# Editing a nanobody against Shinella ClpS

A leucine sits partway along one helix of the target, flanked in sequence by valines, with a glutamate one turn before it and a lysine one turn after. The protein is ClpS, the ATP-dependent Clp protease adapter from Shinella, and the binder was a 118-residue nanobody (VHH). All the structures and binding outcomes here came from computation, and none was measured.

Target sequence: MSNGDTTLTPKTSTKPKLERPKLYKVLLVNDDYTPREFVVLVLKAVFRMAEETSYRVMMTAHKMGTCVVVICARDIAETKAKEATDLAKEAGYPLLFQTEPEE

Starting nanobody: ELQLVESGGGLVQAGGSLTVSCAASGFSLIFFVVGWSRQAPGKERELVAYIAFFDDTGYEDTVKGRFTISRDNAKNTLYLQMNSLKPEDTAMYYCARSRGAEMGWEYWGQGTQVTVSG

Structure prediction before any mutation:
């Protein structure tokens, strides 16, 4: 049988199969000036986080210096981090959200 | 554009009641400590009441028990319900928001006059 018959298999090699969406962490960075209640409100409003989880994330950042808030696509992570940080700046607080690759 | 617009002032008899309102635009009240101050003729402005995150409230001693601060987050509006009004409550009433942990208060409107006769 000719090798040509095996080449009739459909090929979709124009899209790399190994490509995965790169994920980014959004990190809450602790500071000594932002009220804890404001942090919780931002986590609830920008990240749609439940209240109990928001307190745990805030307390983890307090204890460890940072806490992961969410892991998502780069553009979403950067947009959310900027939105949350800008809200804090509007309110007059130094609260910071940063992004970094998950890897 | 940031605005705080006070309304609802007027003339009332001593012992009467009045509610003043403050409509906020350009920002959401829930992310700020907000409150009411007043200034009587020839006197310095004084904080009357505030409402903080999660509706934690505070009052100046001479209005405690008579005045109630509240807000409607859906309407983005701050209220001050004033009961048992006295002539010494006569003042221009301003709403304001705080800024930061060590900031003063910001005033954005012309205020609303409350005058208590008798």
């Amino acid at each position: 049988m000719s090798n040509g018959d095996t080449t009739l298999t459909p090929k979709t090699s124009t899209k790399p199969k190994l490509e995965r969406p790169k994920l980014y962490k959004v990190l809450l960075v602790n500071d000594d000036y932002t009220p804890r209640e404001f942090v919780v409100l931002v986590l609830k409003a920008v990240f749609r986080m439940a209240e109990e989880t928001s307190y745990r994330v805030m307390m983890t950042a307090h204890k460890m210096g940072t806490c992961v808030v969410v892991i998502c696509a780069r553009d979403i992570a950067e947009t959310k981090a900027k939105e949350a940080t800008d809200l804090a700046k509007e309110a007059g607080y130094p609260l910071l959200f940063q992004t970094e690759p998950e890897e | 554009e940031l605005q705080l617009v006070e309304s609802g002032g007027g003339l009332v008899q001593a012992g009467g009641s009045l509610t003043v309102s403050c409509a906020a635009s350009g920002f959401s009240l829930i992310f700020f400590v907000v409150g009411w101050s007043r200034q009587a003729p020839g006197k310095e402005r004084e904080l009357v009441a505030y409402i903080a995150f999660f509706d934690d409230t505070g009052y100046e001693d001479t209005v405690k028990g008579r005045f109630t601060i509240s807000r409607d987050n859906a309407k983005n509006t701050l209220y001050l319900q004033m009961n048992s009004l006295k002539p010494e409550d006569t003042a221009m009433y301003y709403c304001a928001r705080s800024r930061g942990a060590e900031m003063g208060w910001e005033y954005w409107g012309q205020g609303t006059q409350v005058t208590v006769s008798g």

Residues are numbered sequentially along each chain, not by an antibody scheme. Each mutant was made from, and compared with, the best design so far, which I call the parent sequence.

## Mutant 1: G58Y

With G58Y, in CDR2, interaction with the target was predicted to be disfavoured. The edit put a large phenolic ring where there had been no side chain. Neither nanobody could be placed on ClpS with confidence, so there were no contacts to explain the result, and G58 stayed.

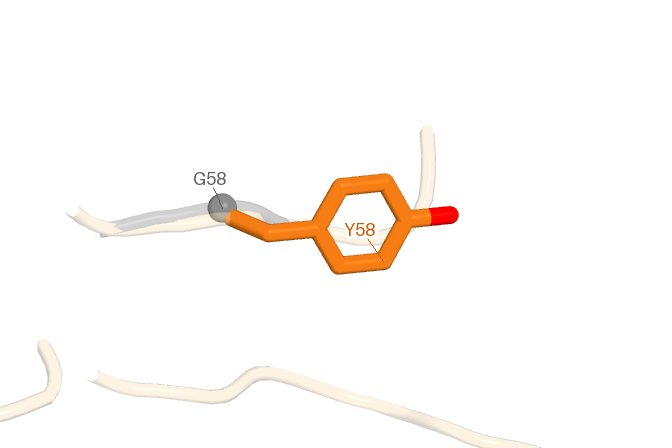
G58Y, with the old binder laid onto the new pose, the old side chain gray and the new one orange; target residues, blue in these close-ups, are too distant to be drawn. Each close-up shows one of several predicted models, with close polar atoms joined by dashes; the discussion ignores those that don't recur across predictions.

## Mutant 2: R99W

In the R99W mutant, the binder's modelled hold on the target was weaker. This CDR3 edit exchanged a flexible, positive side chain for a bulky indole. The pose was uncertain before and after, so I could not tell whether the lost charge or the added bulk mattered. The edit was dropped.

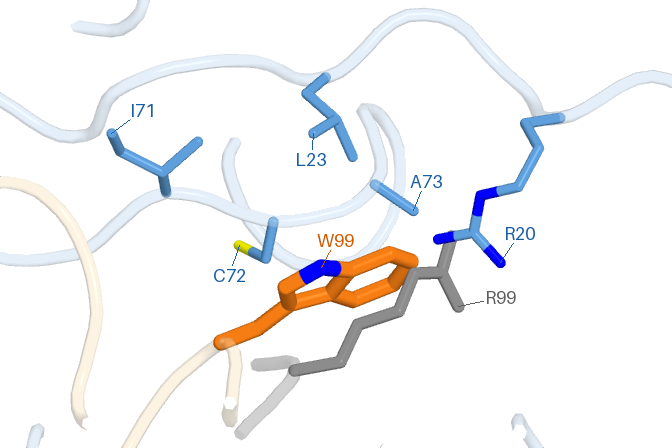
R99W, with the old binder laid onto the new pose and target residues R20, L23, I71, C72 and A73 drawn.

## Mutant 3: I30M

With I30M, the prediction was that the nanobody might well bind much as before. Methionine kept this CDR1 position hydrophobic and similar in size while removing the branch near the backbone. Neither version had a reliable pose, and the parent sequence kept I30.

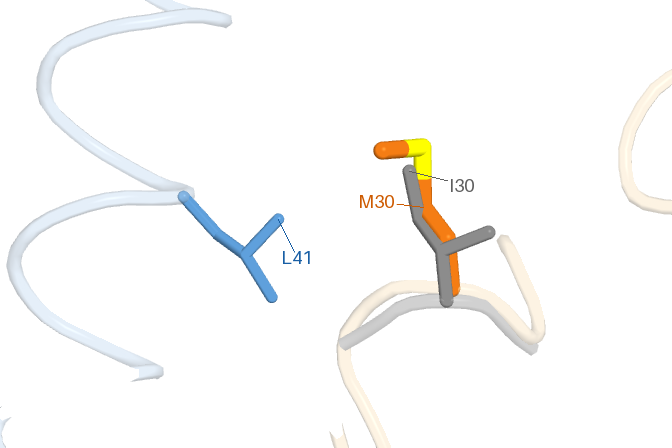
I30M, shown with target residue L41.

## Mutant 4: R97D

R97D gave a worse predicted binder. At the base of CDR3, a long, positive side chain became a short, negative one. That is a drastic chemical change, but with both poses in doubt I could not tie the loss to a particular contact. R97 was retained.

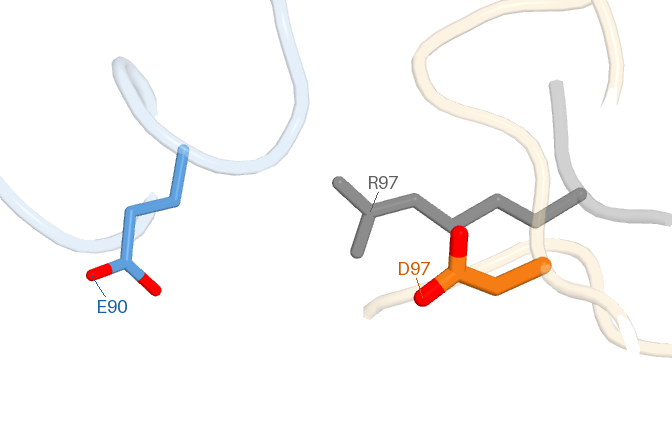
R97D, shown with target residue E90.

## Mutant 5: G100S

By the model's reckoning, G100S was a weaker binder than the parent sequence. Glycine allows backbone angles that even serine finds costly, and CDR3 may have needed that freedom. There was no trustworthy complex in which to check the idea, and the glycine stayed.

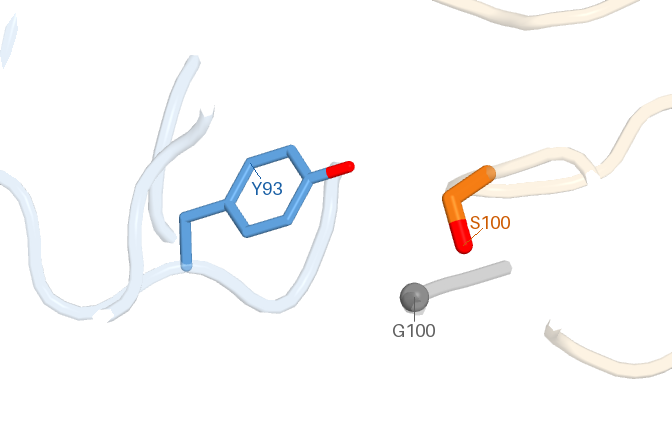
G100S, with the old binder laid onto the new pose and target residue Y93 drawn.

## Mutant 6: G100V

Under G100V, the computed interaction with the target was disfavoured. Valine is nonpolar and restricts the backbone more than serine does. Since both lost ground, removal of the glycine seemed a likelier cause than polarity, although the pose remained unresolved. The edit was set aside.

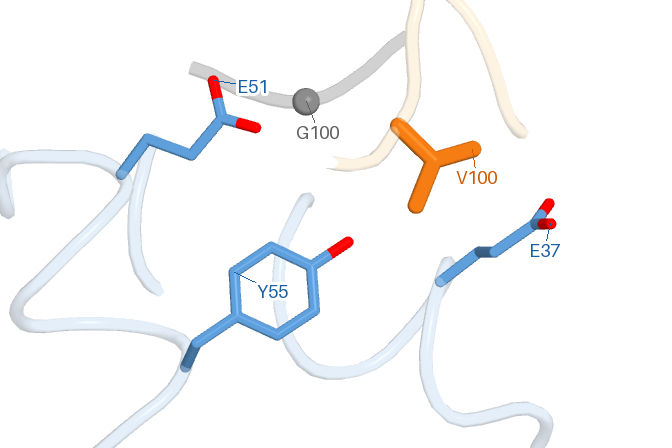
G100V, with the old binder laid onto the new pose and target residues E37, E51 and Y55 drawn.

## Mutant 7: F54H

In the F54H mutant, the predicted grip on ClpS was weaker. Histidine preserved a flat ring in CDR2, but a smaller and more polar one. Lost hydrophobic surface was a plausible cost, though neither nanobody docked convincingly enough to show it. F54 was kept.

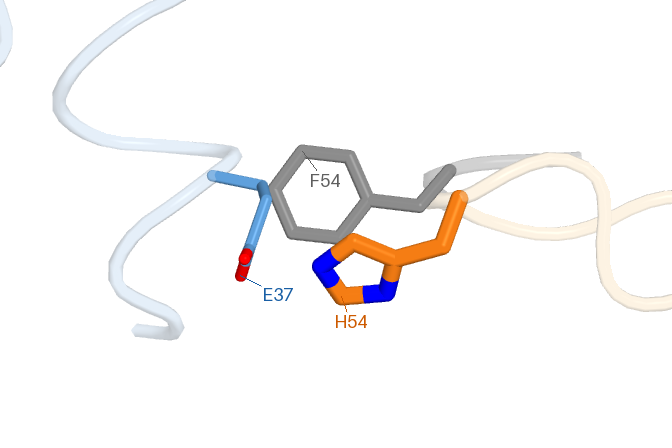
F54H, with the old binder laid onto the new pose and target residue E37 drawn.

## Mutant 8: R97K

With R97K, the nanobody was expected to bind less avidly. Lysine conserved the positive charge that aspartate had reversed, which suggested that arginine offered something more, perhaps its reach or its flat guanidinium group. The poses were too uncertain to say, and R97 remained.

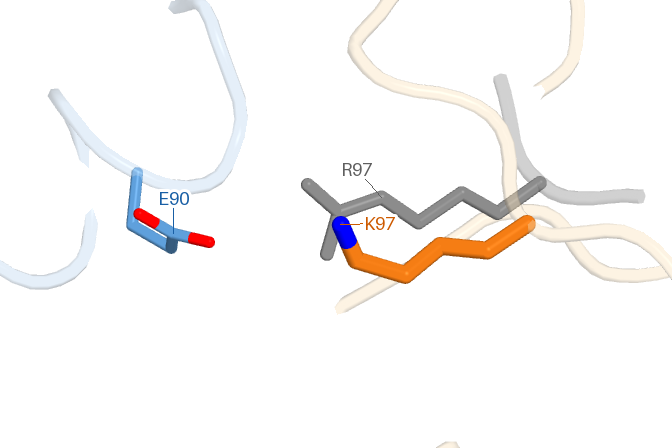
R97K, shown with target residue E90.

## Mutant 9: G100I

G100I made for a worse binder in the calculation, again with no dependable pose on either side of the edit. Serine, valine and isoleucine had now all fallen short, consistent with a loop position that needed glycine's flexibility or had no room for a side chain. The parent sequence was still the starting design.

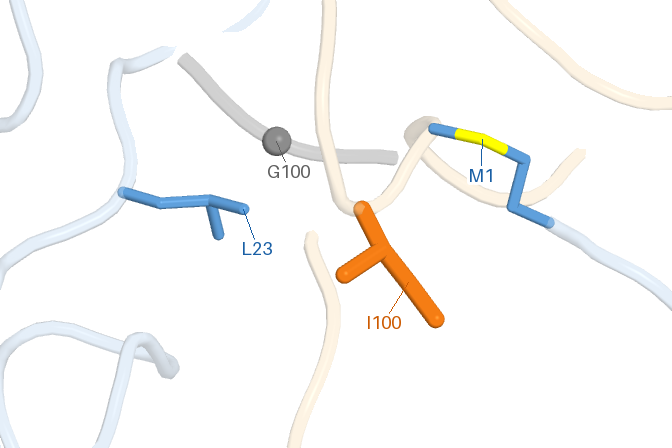
G100I, with the old binder laid onto the new pose and target residues M1 and L23 drawn.

## Mutant 10: D56R

The model judged D56R a stronger binder than the parent sequence. With aspartate at this CDR2 position the nanobody had no settled placement. With arginine it had one, in which R56 formed a salt bridge to E37 on a target helix. I inferred that the edit had replaced a repulsion between carboxylates with an attraction, using a side chain long enough to reach its partner.

The rest of the interface could now be read as well: binder I30 and F31 both lay against target L41, the leucine one turn along from E37. D56R was carried forward.

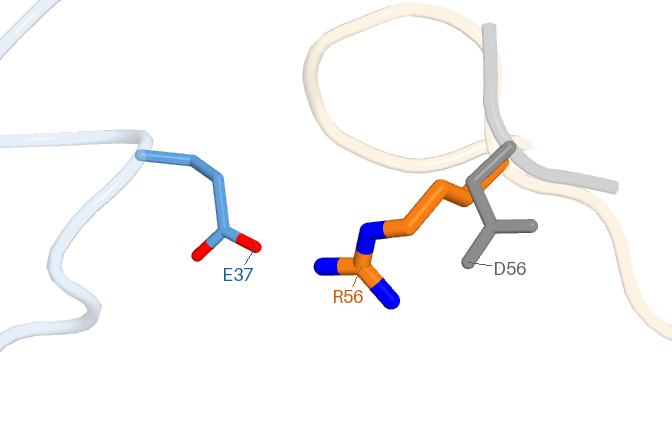
D56R, shown with target residue E37.

## Mutant 11: F31Y

Under F31Y, interaction with the target was predicted to be strongly disfavoured. In the parent sequence, F31 of CDR1 nestled among target F38, L41, A45 and L87, a wholly nonpolar group of helical residues. With tyrosine, the complex could no longer be modelled with confidence. The only addition was a hydroxyl, which probably found neither room nor a hydrogen-bond partner to repay the cost of leaving water. F31 stayed.

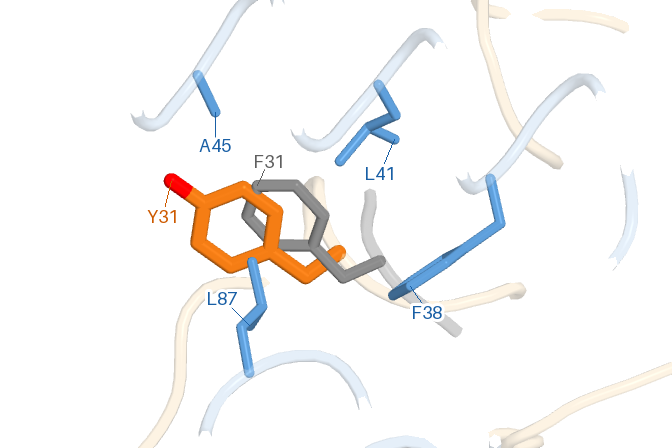
F31Y, shown with target residues F38, L41, A45 and L87.

## Mutant 12: I30R

In the I30R mutant, the computed hold on the target was far weaker. I30 had rested against target L41, and with arginine the nanobody lost its well-defined pose. Methionine had made little difference here, albeit in the starting background, so the likely trouble was bringing a long, charged side chain against a greasy surface. The edit was discarded.

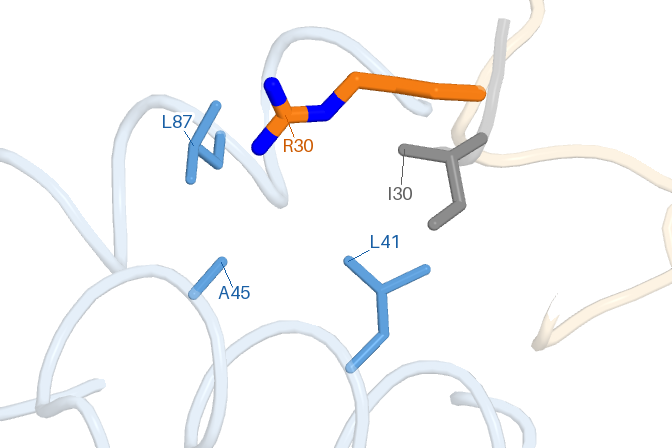
I30R, shown with target residues L41, A45 and L87.

## Mutant 13: G104R

With G104R, the model suggested that the nanobody might well bind more avidly. Neither glycine nor arginine at this CDR3 position made a persistent contact with ClpS, so the contacts did not explain the gain. A stiffer loop was one possibility, and a longer-range attraction to the site's glutamates was another. The parent sequence became D56R+G104R.

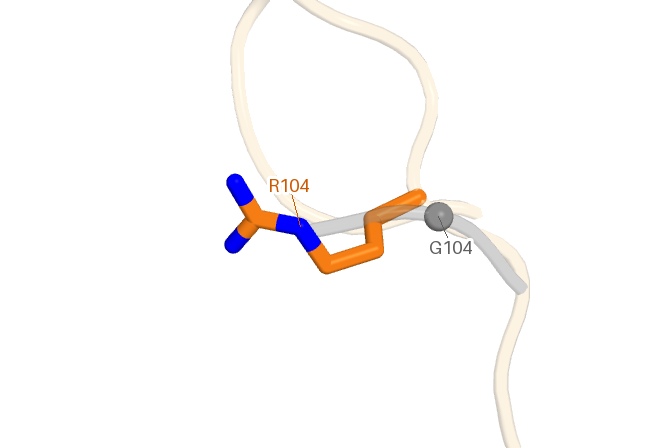
G104R, with no target residue near enough to be drawn.

## Mutant 14: R97K

R97K, now made on D56R+G104R, gave a worse predicted binder. R97 had formed a salt bridge with target E90, and K97 formed one too, so the mere presence of the bridge did not account for the difference. Arginine can meet a carboxylate with paired hydrogen bonds and offers a broad face for packing, whereas lysine ends in a compact amine. A better fit of that kind would agree with the earlier losses for both lysine and aspartate. R97 was kept.

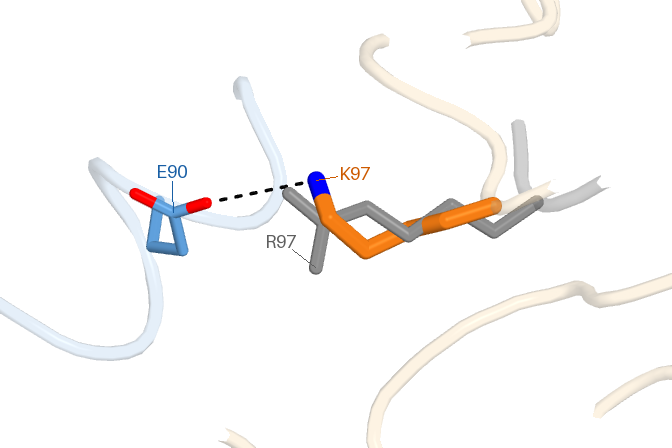
R97K, shown with target residue E90.

## Mutant 15: M103I

As the model had it, M103I bound more weakly than the parent sequence. Neither side chain engaged the target steadily, leaving no direct explanation at the interface. Swapping a pliable methionine for a β-branched isoleucine may have altered how CDR3 folded against the nanobody itself. M103 remained.

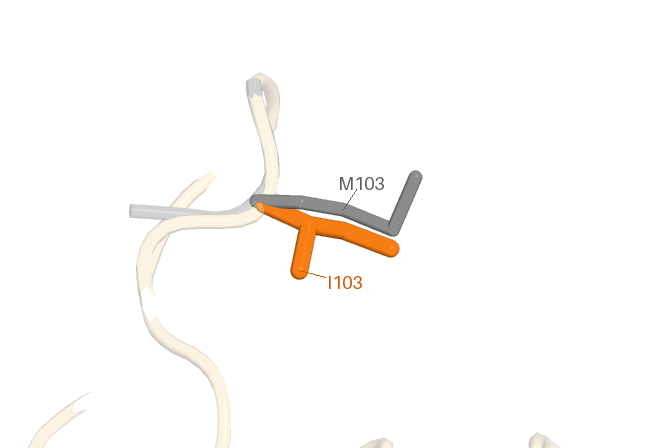
M103I, with no target residue near enough to be drawn.

## Mutant 16: F53Y

Under F53Y, the predicted interaction with the target was essentially unaffected. F53 of CDR2 had lain against target P35, E37, F38, L41 and Y93. Tyrosine kept the packing with E37, F38 and L41, gave up P35, and hydrogen-bonded to Y93 instead of packing against it.

The new bond may have roughly paid for the lost packing. The same substitution had been very costly at binder position 31, where the surrounding target side chains offered a hydroxyl no partner. With nothing gained, the parent sequence kept F53.

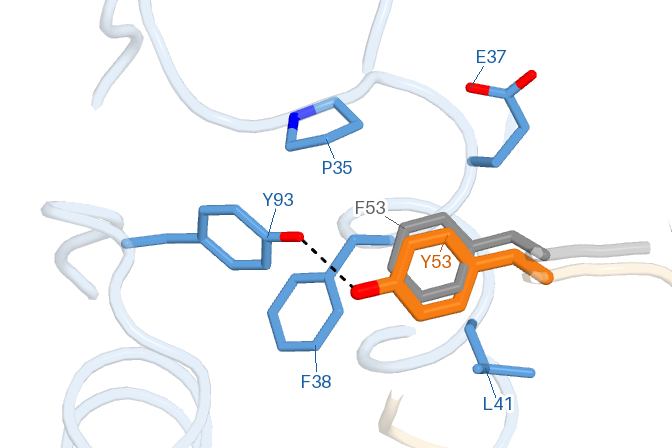
F53Y, shown with target residues P35, E37, F38, L41 and Y93.

## Mutant 17: G58Y

In the G58Y mutant of D56R+G104R, the modelled hold on the target was stronger. Position 58 had no lasting contact with ClpS as either glycine or tyrosine, so any benefit was presumably indirect, perhaps a steadying of the CDR2 segment that now carried R56.

This very edit had been unfavourable in the starting design. Its effect depended on the background, and a verdict reached without a reliable pose had not carried over. The parent sequence became D56R+G58Y+G104R.

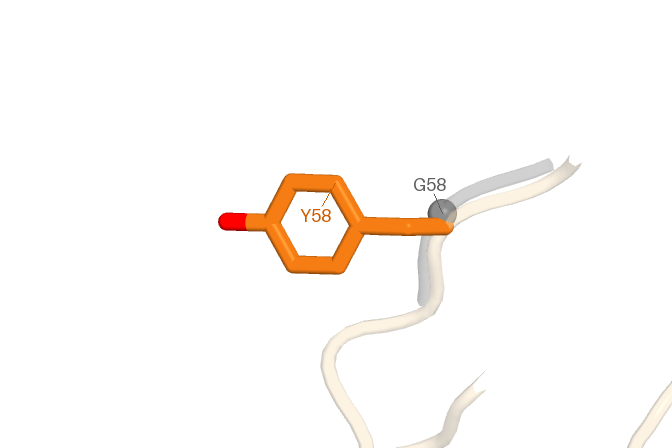
G58Y, with no target residue near enough to be drawn.

## Mutant 18: R99F

With R99F, the nanobody was expected to bind the target more avidly. R99 had hydrogen-bonded to the backbone of target K89 and leaned on G92. Phenylalanine gave up that bond and spread across E90, A91 and G92, where a target helix runs out into a loop.

Alanine and glycine leave the backbone accessible, and a flat ring plausibly covered that surface better than a mobile arginine did. Aromatic character was no guarantee, however, since tryptophan had fared worse than arginine here. Its larger ring or the different background could have been responsible. R99F was carried forward.

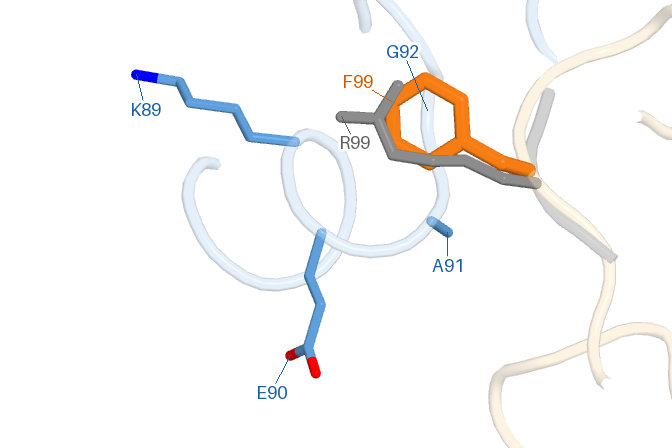
R99F, shown with target residues K89, E90, A91 and G92.

## Mutant 19: F31V

F31V produced a far worse predicted binder. In this parent sequence F31 touched target L41, A45 and L87, while the shorter valine reached only L87. The effect extended into CDR2, where binder F53 lost its packing against target Y93.

Hydrophobicity alone was apparently insufficient. Taken with F31Y, the result suggested a patch that needed the reach of a phenyl ring but would not accept a hydroxyl at its tip, and filling it may also have helped to seat the neighbouring loop. F31 was retained.

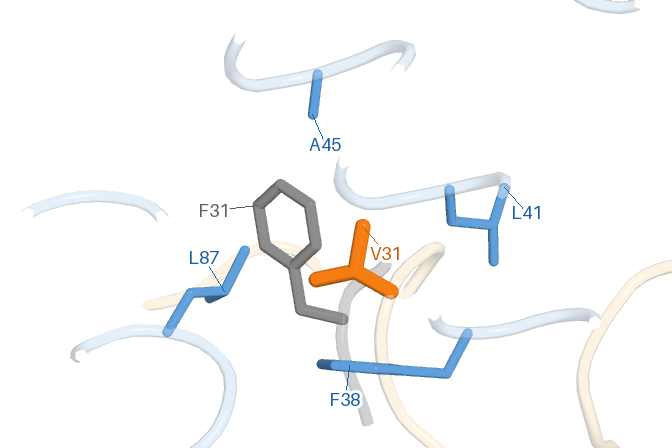
F31V, shown with target residues F38, L41, A45 and L87.

## The design carrying D56R+G58Y+R99F+G104R

The best design overall was D56R+G58Y+R99F+G104R. It was predicted to be a far better binder than the starting nanobody, and its interface was modelled with confidence.

Final sequence: ELQLVESGGGLVQAGGSLTVSCAASGFSLIFFVVGWSRQAPGKERELVAYIAFFDRTYYEDTVKGRFTISRDNAKNTLYLQMNSLKPEDTAMYYCARSFGAEMRWEYWGQGTQVTVSG

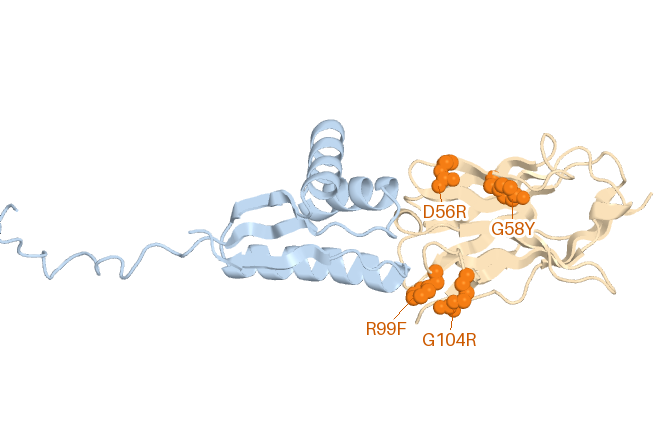
The whole final complex, with the target pale blue, the binder pale orange and the side chains from D56R+G58Y+R99F+G104R as orange spheres.

## What this surface of ClpS asked of a binder

The predictions favoured a hydrophobic centre built around target L41, which was covered by binder I30, F31 and F53. Position 31, which also reached target A45 and L87, called for phenylalanine, and position 30 for a nonpolar side chain. Position 53 accepted phenylalanine or tyrosine, probably because target Y93 could partner the hydroxyl. Binder F54 extended the packing over target E37 and V40 and had been preferred to histidine, while binder F32, which was never varied, lay against target E90 and A91.

Around that centre, the predictions favoured arginines facing the target's glutamates, with binder R56 paired to E37 and binder R97 to E90. Over target E90, A91 and G92, they favoured phenylalanine at binder position 99 followed by glycine at 100, whose backbone hydrogen-bonded to that of A91. Binder Y58, M103 and R104 were preferred in the later backgrounds without steady target contacts, so residues outside the interface deserved attention too.

The changes to avoid, on these predictions, were a hydroxyl or a shortened side chain at binder position 31, arginine at 30, an acid at 56 or 97, lysine as a stand-in for R97, and an added side chain at 100.